Biochemist: A serine sits at the start of a helix on our target, a carrier domain-containing protein from Caulobacteraceae, and a nanobody is modelled against it.

The target sequence is: MIAEQRRAACDPRIDGIVQGLLAKRGRPAVTDLDQDLNEAGLTSVDMVNLMLAVEGEFDIEIPAALMKPEHFRTLRAIEALVAKVTAA

The starting nanobody is: QVQLVQSGGGLVQAGGSLRLSCAASVRDITIDIMGWYRQAPGKQRELVADISRGGSTNYADSGKGRFTISRDNAKNTVYLQMNRLKPEDTAVYYCHALWDDGGPDFAWGQGTQVTVSS

The predicted pose of the binder on its target:
Amino acid sequence: MIAEQRRAACDPRIDGIVQGLLAKRGRPAVTDLDQDLNEAGLTSVDMVNLMLAVEGEFDIEIPAALMKPEHFRTLRAIEALVAKVTAA
Amino acid sequence: QVQLVQSGGGLVQAGGSLRLSCAASVRDITIDIMGWYRQAPGKQRELVADISRGGSTNYADSGKGRFTISRDNAKNTVYLQMNRLKPEDTAVYYCHALWDDGGPDFAWGQGTQVTVSS
Repeated sequence: MIAEQRRAACDPRIDGIVQGLLAKRGRPAVTDLDQDLNEAGLTSVDMVNLMLAVEGEFDIEIPAALMKPEHFRTLRAIEALVAKVTAA
Repeated sequence: QVQLVQSGGGLVQAGGSLRLSCAASVRDITIDIMGWYRQAPGKQRELVADISRGGSTNYADSGKGRFTISRDNAKNTVYLQMNRLKPEDTAVYYCHALWDDGGPDFAWGQGTQVTVSS
């Protein structure tokens, strides 16, 4: 029940990637879609790993124009990015 | 805004060498980490090597002992010397830079094709 309720607000694949990176840093899970992930404890290196994991999980190639920090700062931003790339 | 301009690359026979260069166009930004990733056809982009401003290096196993990363802080330029190249090293190589300017930030280069023929 707790896991199901926590993940209802975000795509489970994106949520899993982000929470996995936070767990490696010993950081608590993020439930707020608008929480700044860097403030939650992800580093610049983690943002690169996040970007690559998203490409792998969704089998997409993110255009260079969209490879910017703003698209990876929150769970909401990552979901919006994936939706944009997959709709194209 | 930071732009990464890559040079080097191309076609080389197995056993040969190539040197990749990547210059960052910066003004008043200190770049913390510069490095190289690569992406072979049908594979995910993977780390090759990176180097901190202080000179600490990190190498992926695939190129360890054959590849050497170096950096010229005055020119904001990173170099990758690739020796004893193998066909398996064929990929698009991407320059990468990380810094903190009011929060974590990064840039990617345009990509440079490296092709190693048998």

Structural biologist: That is the target's Ser44, numbering each chain sequentially rather than by an antibody scheme. All structures and binding outcomes here are computed, not measured. The nanobody's CDR3 loop and neighbouring framework cover a largely hydrophobic patch that includes the target's Met47, Val48, Met51 and Leu52.

Biochemist: The starting design is the current lead. Its Pro104, in CDR3, rests against the target's Asn38, Ser44 and Met47. Give me a call on Pro104Glu: keep, cut, or indifferent?

Structural biologist: Cut; predicted binding worsens. The nanobody no longer settles into a reliable position, perhaps because a carboxylate beside the target's Met47 gives up water for little return.

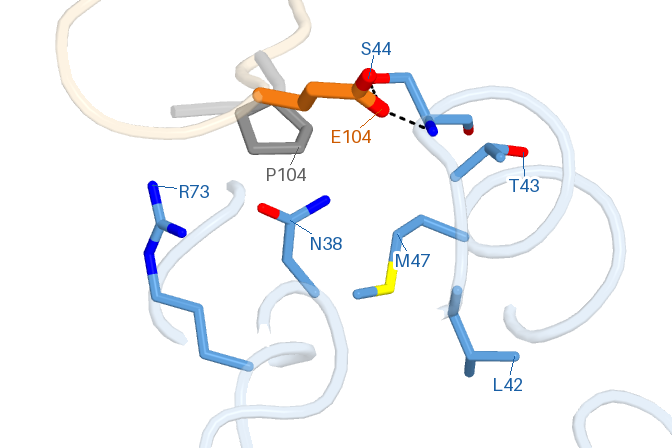
Pro104Glu near the target's Asn38, Ser44 and Met47, with the old side chain gray, the new one orange and the target blue. The close-ups each come from a single predicted structure, whose polar contacts are dashed; the discussion ignores those that don't recur across predictions.

Biochemist: Leu98, also in CDR3, touches the target's Ser44, Val45 and Val48. Is the Leu98Met variant a weaker or stronger partner?

Structural biologist: Apparently neither, in the model, so leucine stays. Methionine reaches the same residues, plausibly because it is similarly sized and nonpolar.

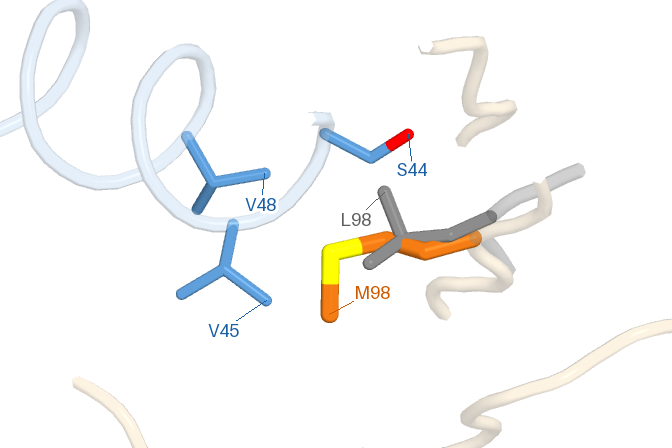
Leu98Met beside the target's Ser44, Val45 and Val48.

Biochemist: How would Leu98Lys, facing those same valines, change the interaction?

Structural biologist: It is predicted to weaken it, leaving the binding mode uncertain. The target's valines offer nothing to offset a positive charge, which may be the trouble.

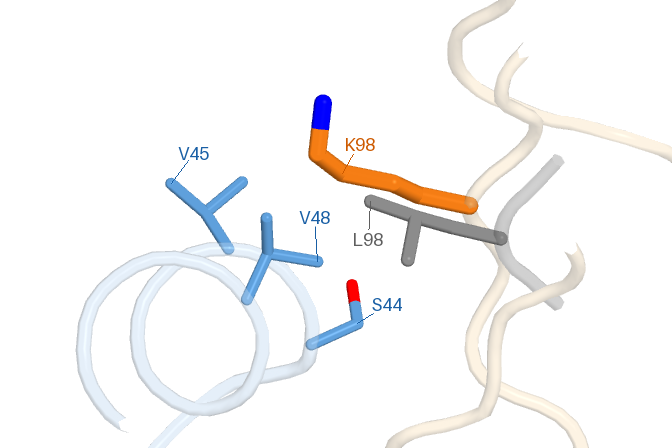
Leu98Lys with the target's Ser44, Val45 and Val48.

Biochemist: The nanobody's Asp105 grazes the target's Ser44 and Pro69, while Phe106 lies against the target's Met47, Met51, Met67, Lys68 and Pro69. Do Leu98Ile, Pro104Val, Asp105Met and Phe106Leu together tend to improve or spoil binding?

Structural biologist: They tend to spoil it, by prediction, and no convincing complex forms. Every replacement is hydrophobic, so that property alone seems insufficient, but I can't blame any single edit.

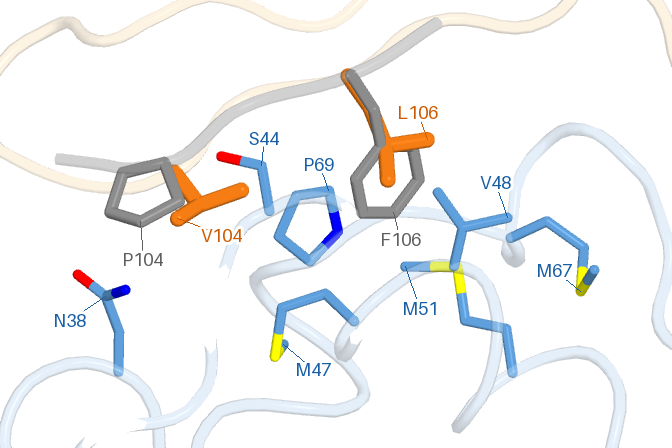
Phe106Leu and Pro104Val near the target's Asn38, Met47, Met51 and Pro69.

Biochemist: Would Asp105Glu, at that lightly touching position, bind less well than the current lead?

Structural biologist: No, it is expected to bind about as well, and the lead stands. Glutamate keeps the charge and still only brushes the target's Ser44 and Pro69, so its extra length seems to add little.

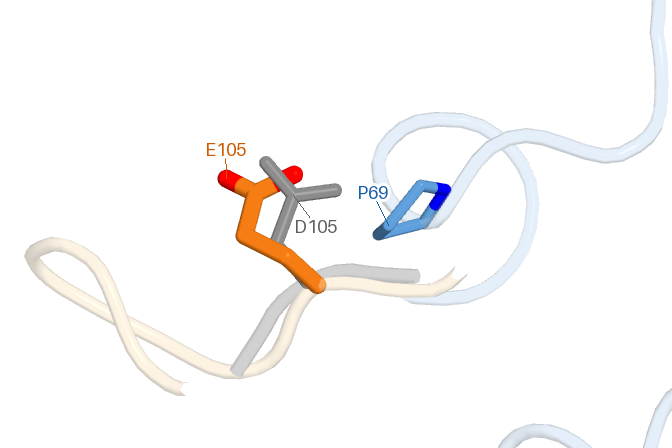
Asp105Glu next to the target's Pro69.

Biochemist: His96, at the base of CDR3, contacts the target's Val48. What is your call on His96Tyr?

Structural biologist: Indifferent; predicted binding is flat, and histidine stays. Tyrosine makes no lasting contact with the target, suggesting that this particular touch contributes little.

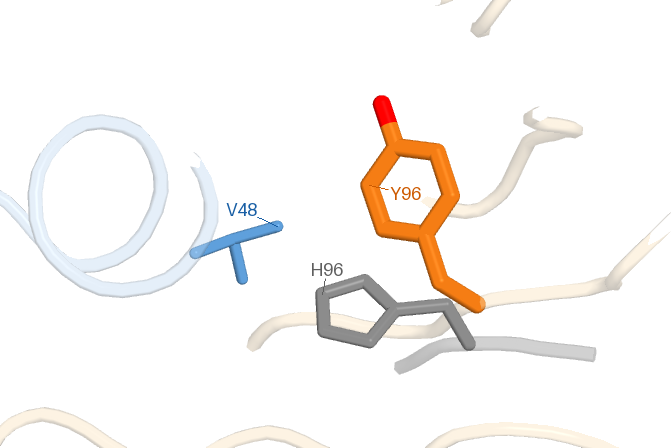
His96Tyr near the target's Val48.

Biochemist: Is His96Arg, opposite the same valine, a weaker or stronger partner?

Structural biologist: Weaker, it appears, with no dependable placement in the model. Since tyrosine is tolerated, I suspect the charge near a hydrophobic surface more than the loss of histidine.

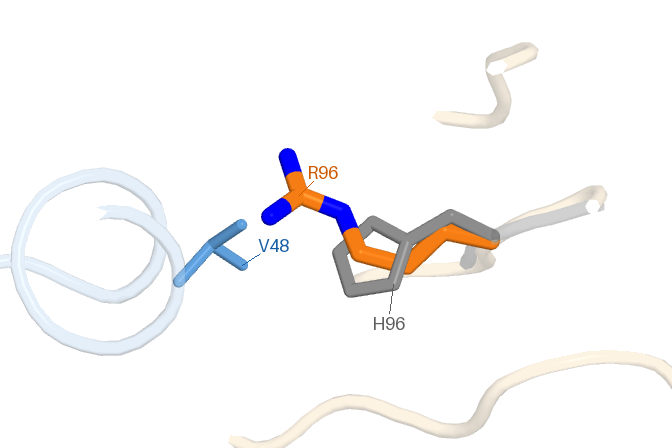
His96Arg laid onto the earlier design's pose, beside the target's Val48.

Biochemist: Back to Leu98, over the target's Ser44 and the valines. What would Leu98Pro do to the interaction?

Structural biologist: It would weaken it, the prediction says, and the docking becomes doubtful. Proline removes a backbone NH and restricts the chain, so it may distort the start of the loop.

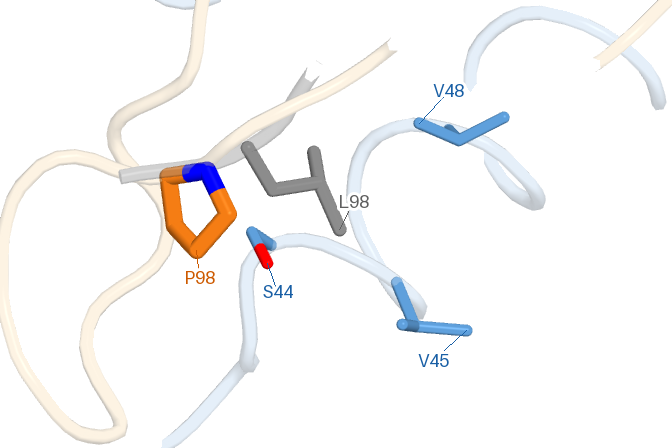
Leu98Pro with the target's Ser44, Val45 and Val48.

Biochemist: Phe106 spreads its ring across the target's methionines. Does Phe106Pro tend to improve or spoil binding?

Structural biologist: It tends to spoil predicted binding, with no clear arrangement of the chains. Proline probably both covers that nonpolar surface poorly and bends the loop.

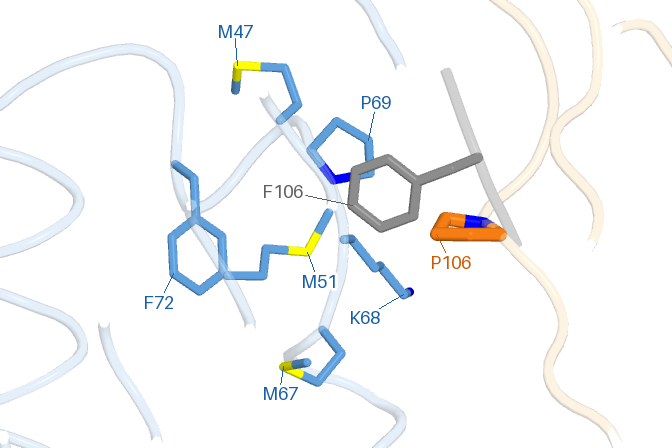
Phe106Pro among the target's Met47, Met51, Met67 and Pro69.

Biochemist: Would Pro104Thr, beside the target's Asn38, Ser44 and Met47, bind less well than the current lead?

Structural biologist: Yes, less well in the model, which yields no trustworthy contacts to explain it. Threonine's branch next to the backbone might fit this turn badly, but that is a guess.

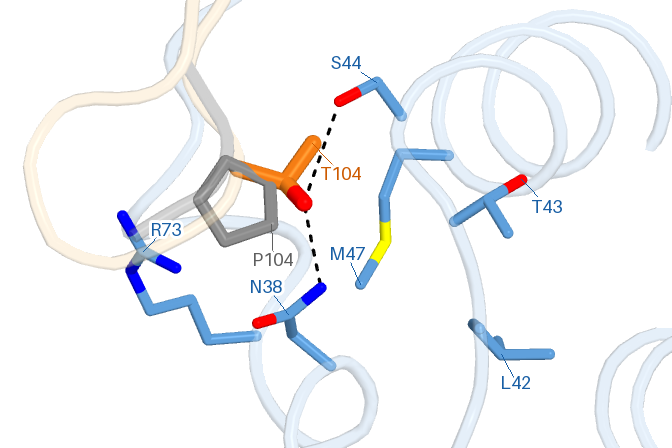
Pro104Thr near the target's Asn38, Leu42, Ser44 and Met47.

Biochemist: Next come Ile29Val in CDR1, Ser56Arg in CDR2, and Asp100Glu and Pro104Phe in CDR3. Of the old residues, only the proline has steady contact with the target. Keep, cut, or indifferent?

Structural biologist: Indifferent; computed binding is level, and none is carried forward. Val29 and Arg56 stay clear of the target. Glu100 touches the target's Ser44 and hydrogen-bonds to its backbone, while Phe104 keeps proline's partners and adds the target's Thr43. Proline is evidently replaceable in this company, though gains and losses could be cancelling.

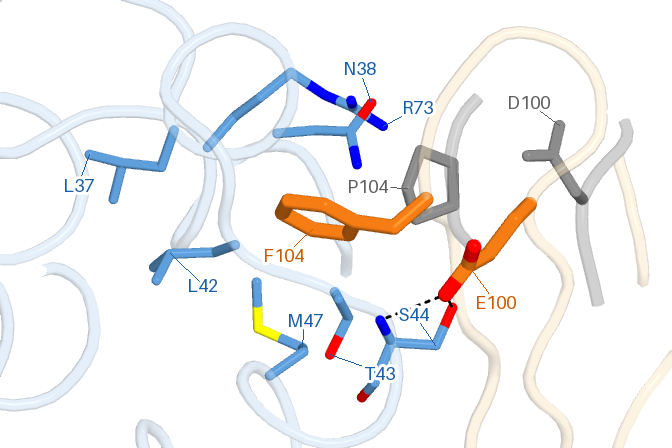
Pro104Phe and Asp100Glu near the target's Asn38, Thr43, Ser44 and Met47.

Biochemist: The nanobody's Trp99 just skims the target's Ser44. Is a design with Ser56Arg, Trp99Tyr, Asp100Val and Pro104Glu weaker or stronger?

Structural biologist: Weaker, it appears, and the predicted complex is unreliable. Pro104Glu is unfavorable alone and could account for that, so we learn little about the others.

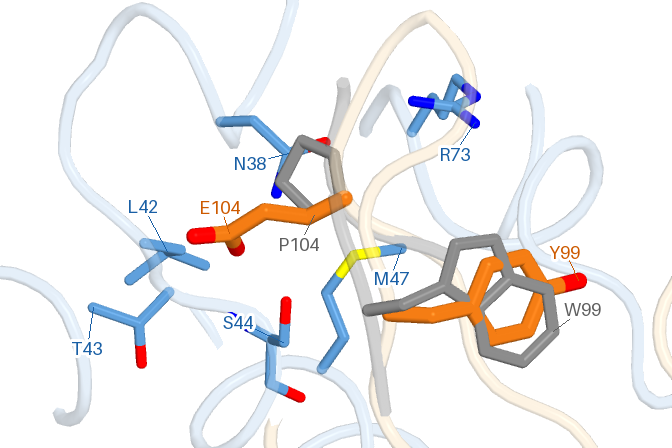
Pro104Glu and Trp99Tyr laid onto the earlier design's pose, near the target's Asn38, Ser44 and Met47.

Biochemist: How would Phe106Ser, facing the target's methionines and Pro69, change the interaction?

Structural biologist: It is expected to weaken it, and no well-defined binding mode remains. A small hydroxyl side chain is probably a poor cover for such a greasy surface.

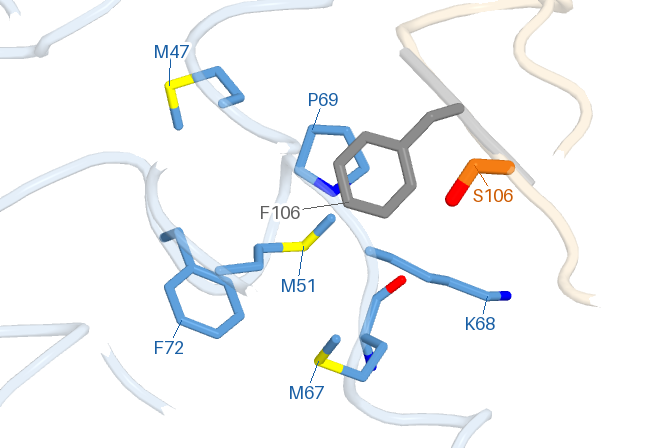
Phe106Ser among the target's Met47, Met51, Met67 and Pro69.

Biochemist: Take Leu98Met, Pro104Leu, Asp105Tyr and Phe106Leu, along the CDR3 stretch covering the target's Ser44 through Met51. Do they improve or spoil binding?

Structural biologist: They spoil it in the prediction, which cannot place the nanobody with confidence. Leu98Met is neutral alone, so suspicion falls on the other edits or the combination.

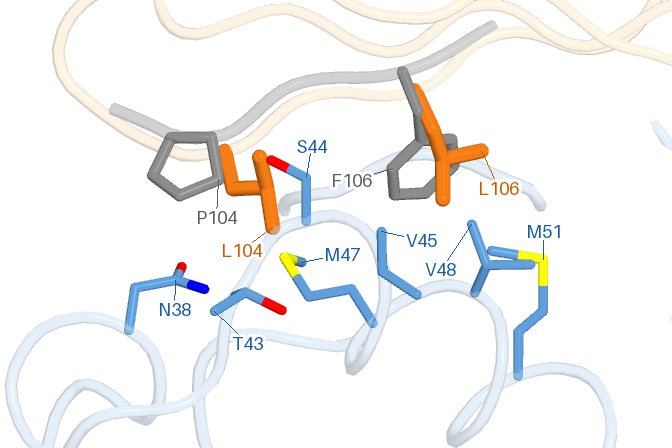
Pro104Leu and Phe106Leu laid onto the earlier design's pose, near the target's Asn38, Ser44, Met47 and Met51.

Biochemist: Gly103 has no regular target contact, Asp105 very little, and Leu98 and Phe106 lie on the hydrophobic patch. Would Leu98Ala, Gly103Leu, Asp105Glu and Phe106Val together bind less well than the current lead?

Structural biologist: No, they are predicted to bind better, and this design becomes the current lead. Ala98 touches only the target's Ser44, and Val106 meets the target's Val48, Met51 and Pro69. Leu103 brushes the target's Arg73, while Glu105 remains peripheral. The nanobody's unchanged Asp100 now hydrogen-bonds to both the side chain and backbone of the target's Ser44. Smaller nonpolar residues may let the loop seat differently, but no edit can claim the credit alone.

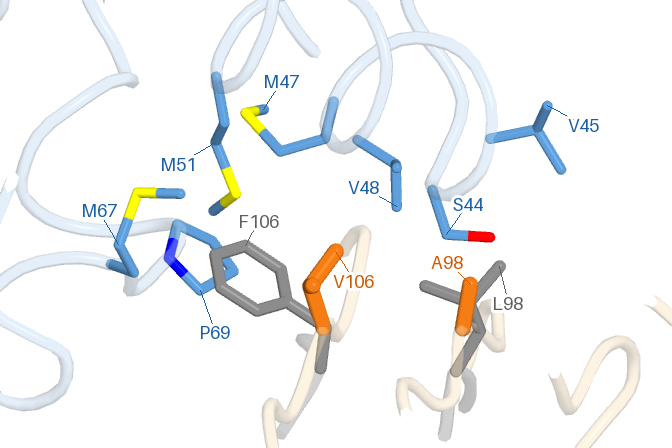
Phe106Val and Leu98Ala near the target's Ser44, Val48, Met51 and Pro69.

Biochemist: In that lead, Ile33 of CDR1 only just reaches the target's Val45. Your call on Ile33Gln?

Structural biologist: Keep; predicted binding improves, making this the current lead. Gln33 lies more fully against the target's Val45, as Ala98 now does. In the framework, the nanobody's Gln44 gains a hydrogen bond to the target's Asp59, and its Arg45 meets the target's Glu55. Meanwhile its Tyr37 loses the target's Val48 and Leu52, and Pro104 loses the target's Thr43. The benefit may therefore involve a shift of the whole nanobody as well as glutamine's longer reach.

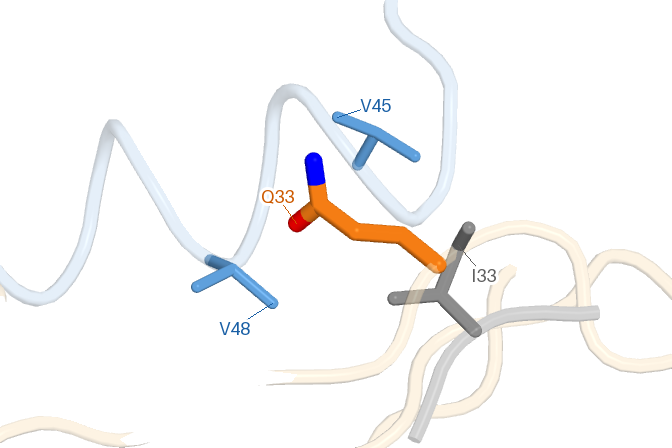
Ile33Gln beside the target's Val45 and Val48.

Biochemist: Gly102, in CDR3, makes faint contact with the target's Asn38. Is Gly102Leu a weaker or stronger partner?

Structural biologist: Much weaker, by prediction, so glycine stays. Leucine finds no stable target contact, and losing so faint a touch hardly explains the drop. The turn may need backbone angles that glycine adopts easily and leucine does not.

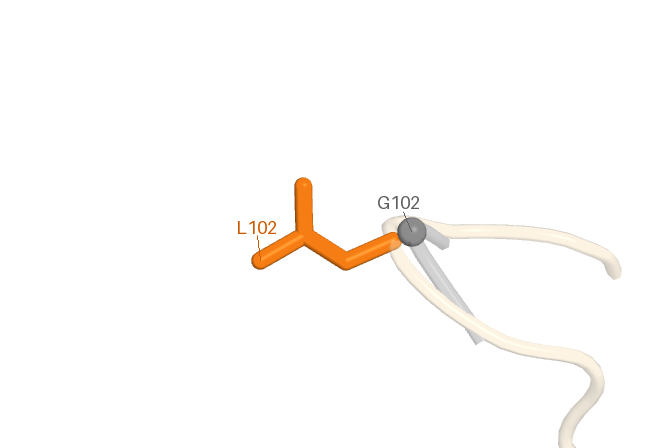
Gly102Leu, with no target residue close enough to be drawn.

Biochemist: In the current lead, Pro104 sits against the target's Asn38, Ser44, Met47 and Pro69. How would Pro104Ser change the interaction?

Structural biologist: It would strengthen it, according to the model, and the edit is kept. Ser104 hydrogen-bonds to the target's Asn38 and the backbone of its Leu42, while the serine's own backbone bonds to the target's Asn38 and Arg73. It also nestles against the target's Thr43, Ser44 and Met47. The nanobody's Tyr37 regains its contacts and Leu103 settles against the target's Arg73, although the contacts just gained by its Gln44, Arg45 and Ala98 lapse.

A small hydroxyl and a freed backbone NH plausibly suit this polar corner. Threonine offers both yet fares worse in the starting loop, so either its extra methyl or the surrounding edits may make the difference.

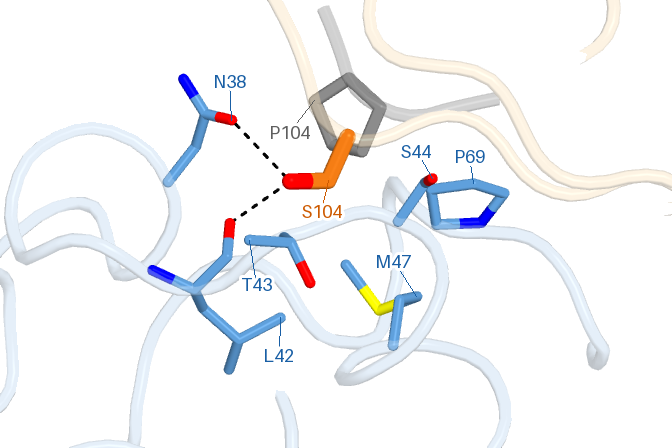
Pro104Ser near the target's Asn38, Leu42, Thr43, Ser44 and Met47.

Biochemist: Which design comes out best overall?

Structural biologist: That last one, carrying Ile33Gln, Leu98Ala, Gly103Leu, Pro104Ser, Asp105Glu and Phe106Val. Its modelled interface is confident, and it is predicted to bind far better than the start.

Its sequence is: QVQLVQSGGGLVQAGGSLRLSCAASVRDITIDQMGWYRQAPGKQRELVADISRGGSTNYADSGKGRFTISRDNAKNTVYLQMNRLKPEDTAVYYCHAAWDDGLSEVAWGQGTQVTVSS

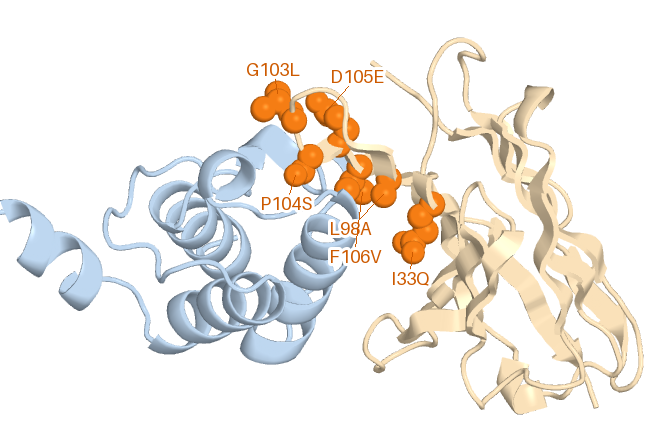
The whole final complex, with the target pale blue, the nanobody pale orange and the side chains that differ from the start as orange spheres.

Biochemist: So what does this target want from a binder?

Structural biologist: The predictions favor nonpolar cover with hydrogen bonds alongside. The nanobody's Val106, Trp108 and Tyr37 together cover the target's Met47, Val48, Met51, Leu52 and Met67, with a compact Ala98 by the target's Ser44 and Gln33 against its Val45. The nanobody's Asp100 and Trp99 backbone hydrogen-bond to that serine, while Ser104 and the Gly102 backbone engage the target's Asn38. At the edges, the nanobody's Glu105 and Arg45 form salt bridges with the target's Arg73 and Glu55, respectively, though Asp105Glu alone is neutral in the starting loop.

The predictions disfavor positive charge at nanobody positions 96 and 98, proline at 98 or 106, serine at 106 and, in the starting loop, glutamate or threonine at 104. Above all, they favor keeping Gly102 over a bulky leucine, even though it hardly touches the target when that edit is made.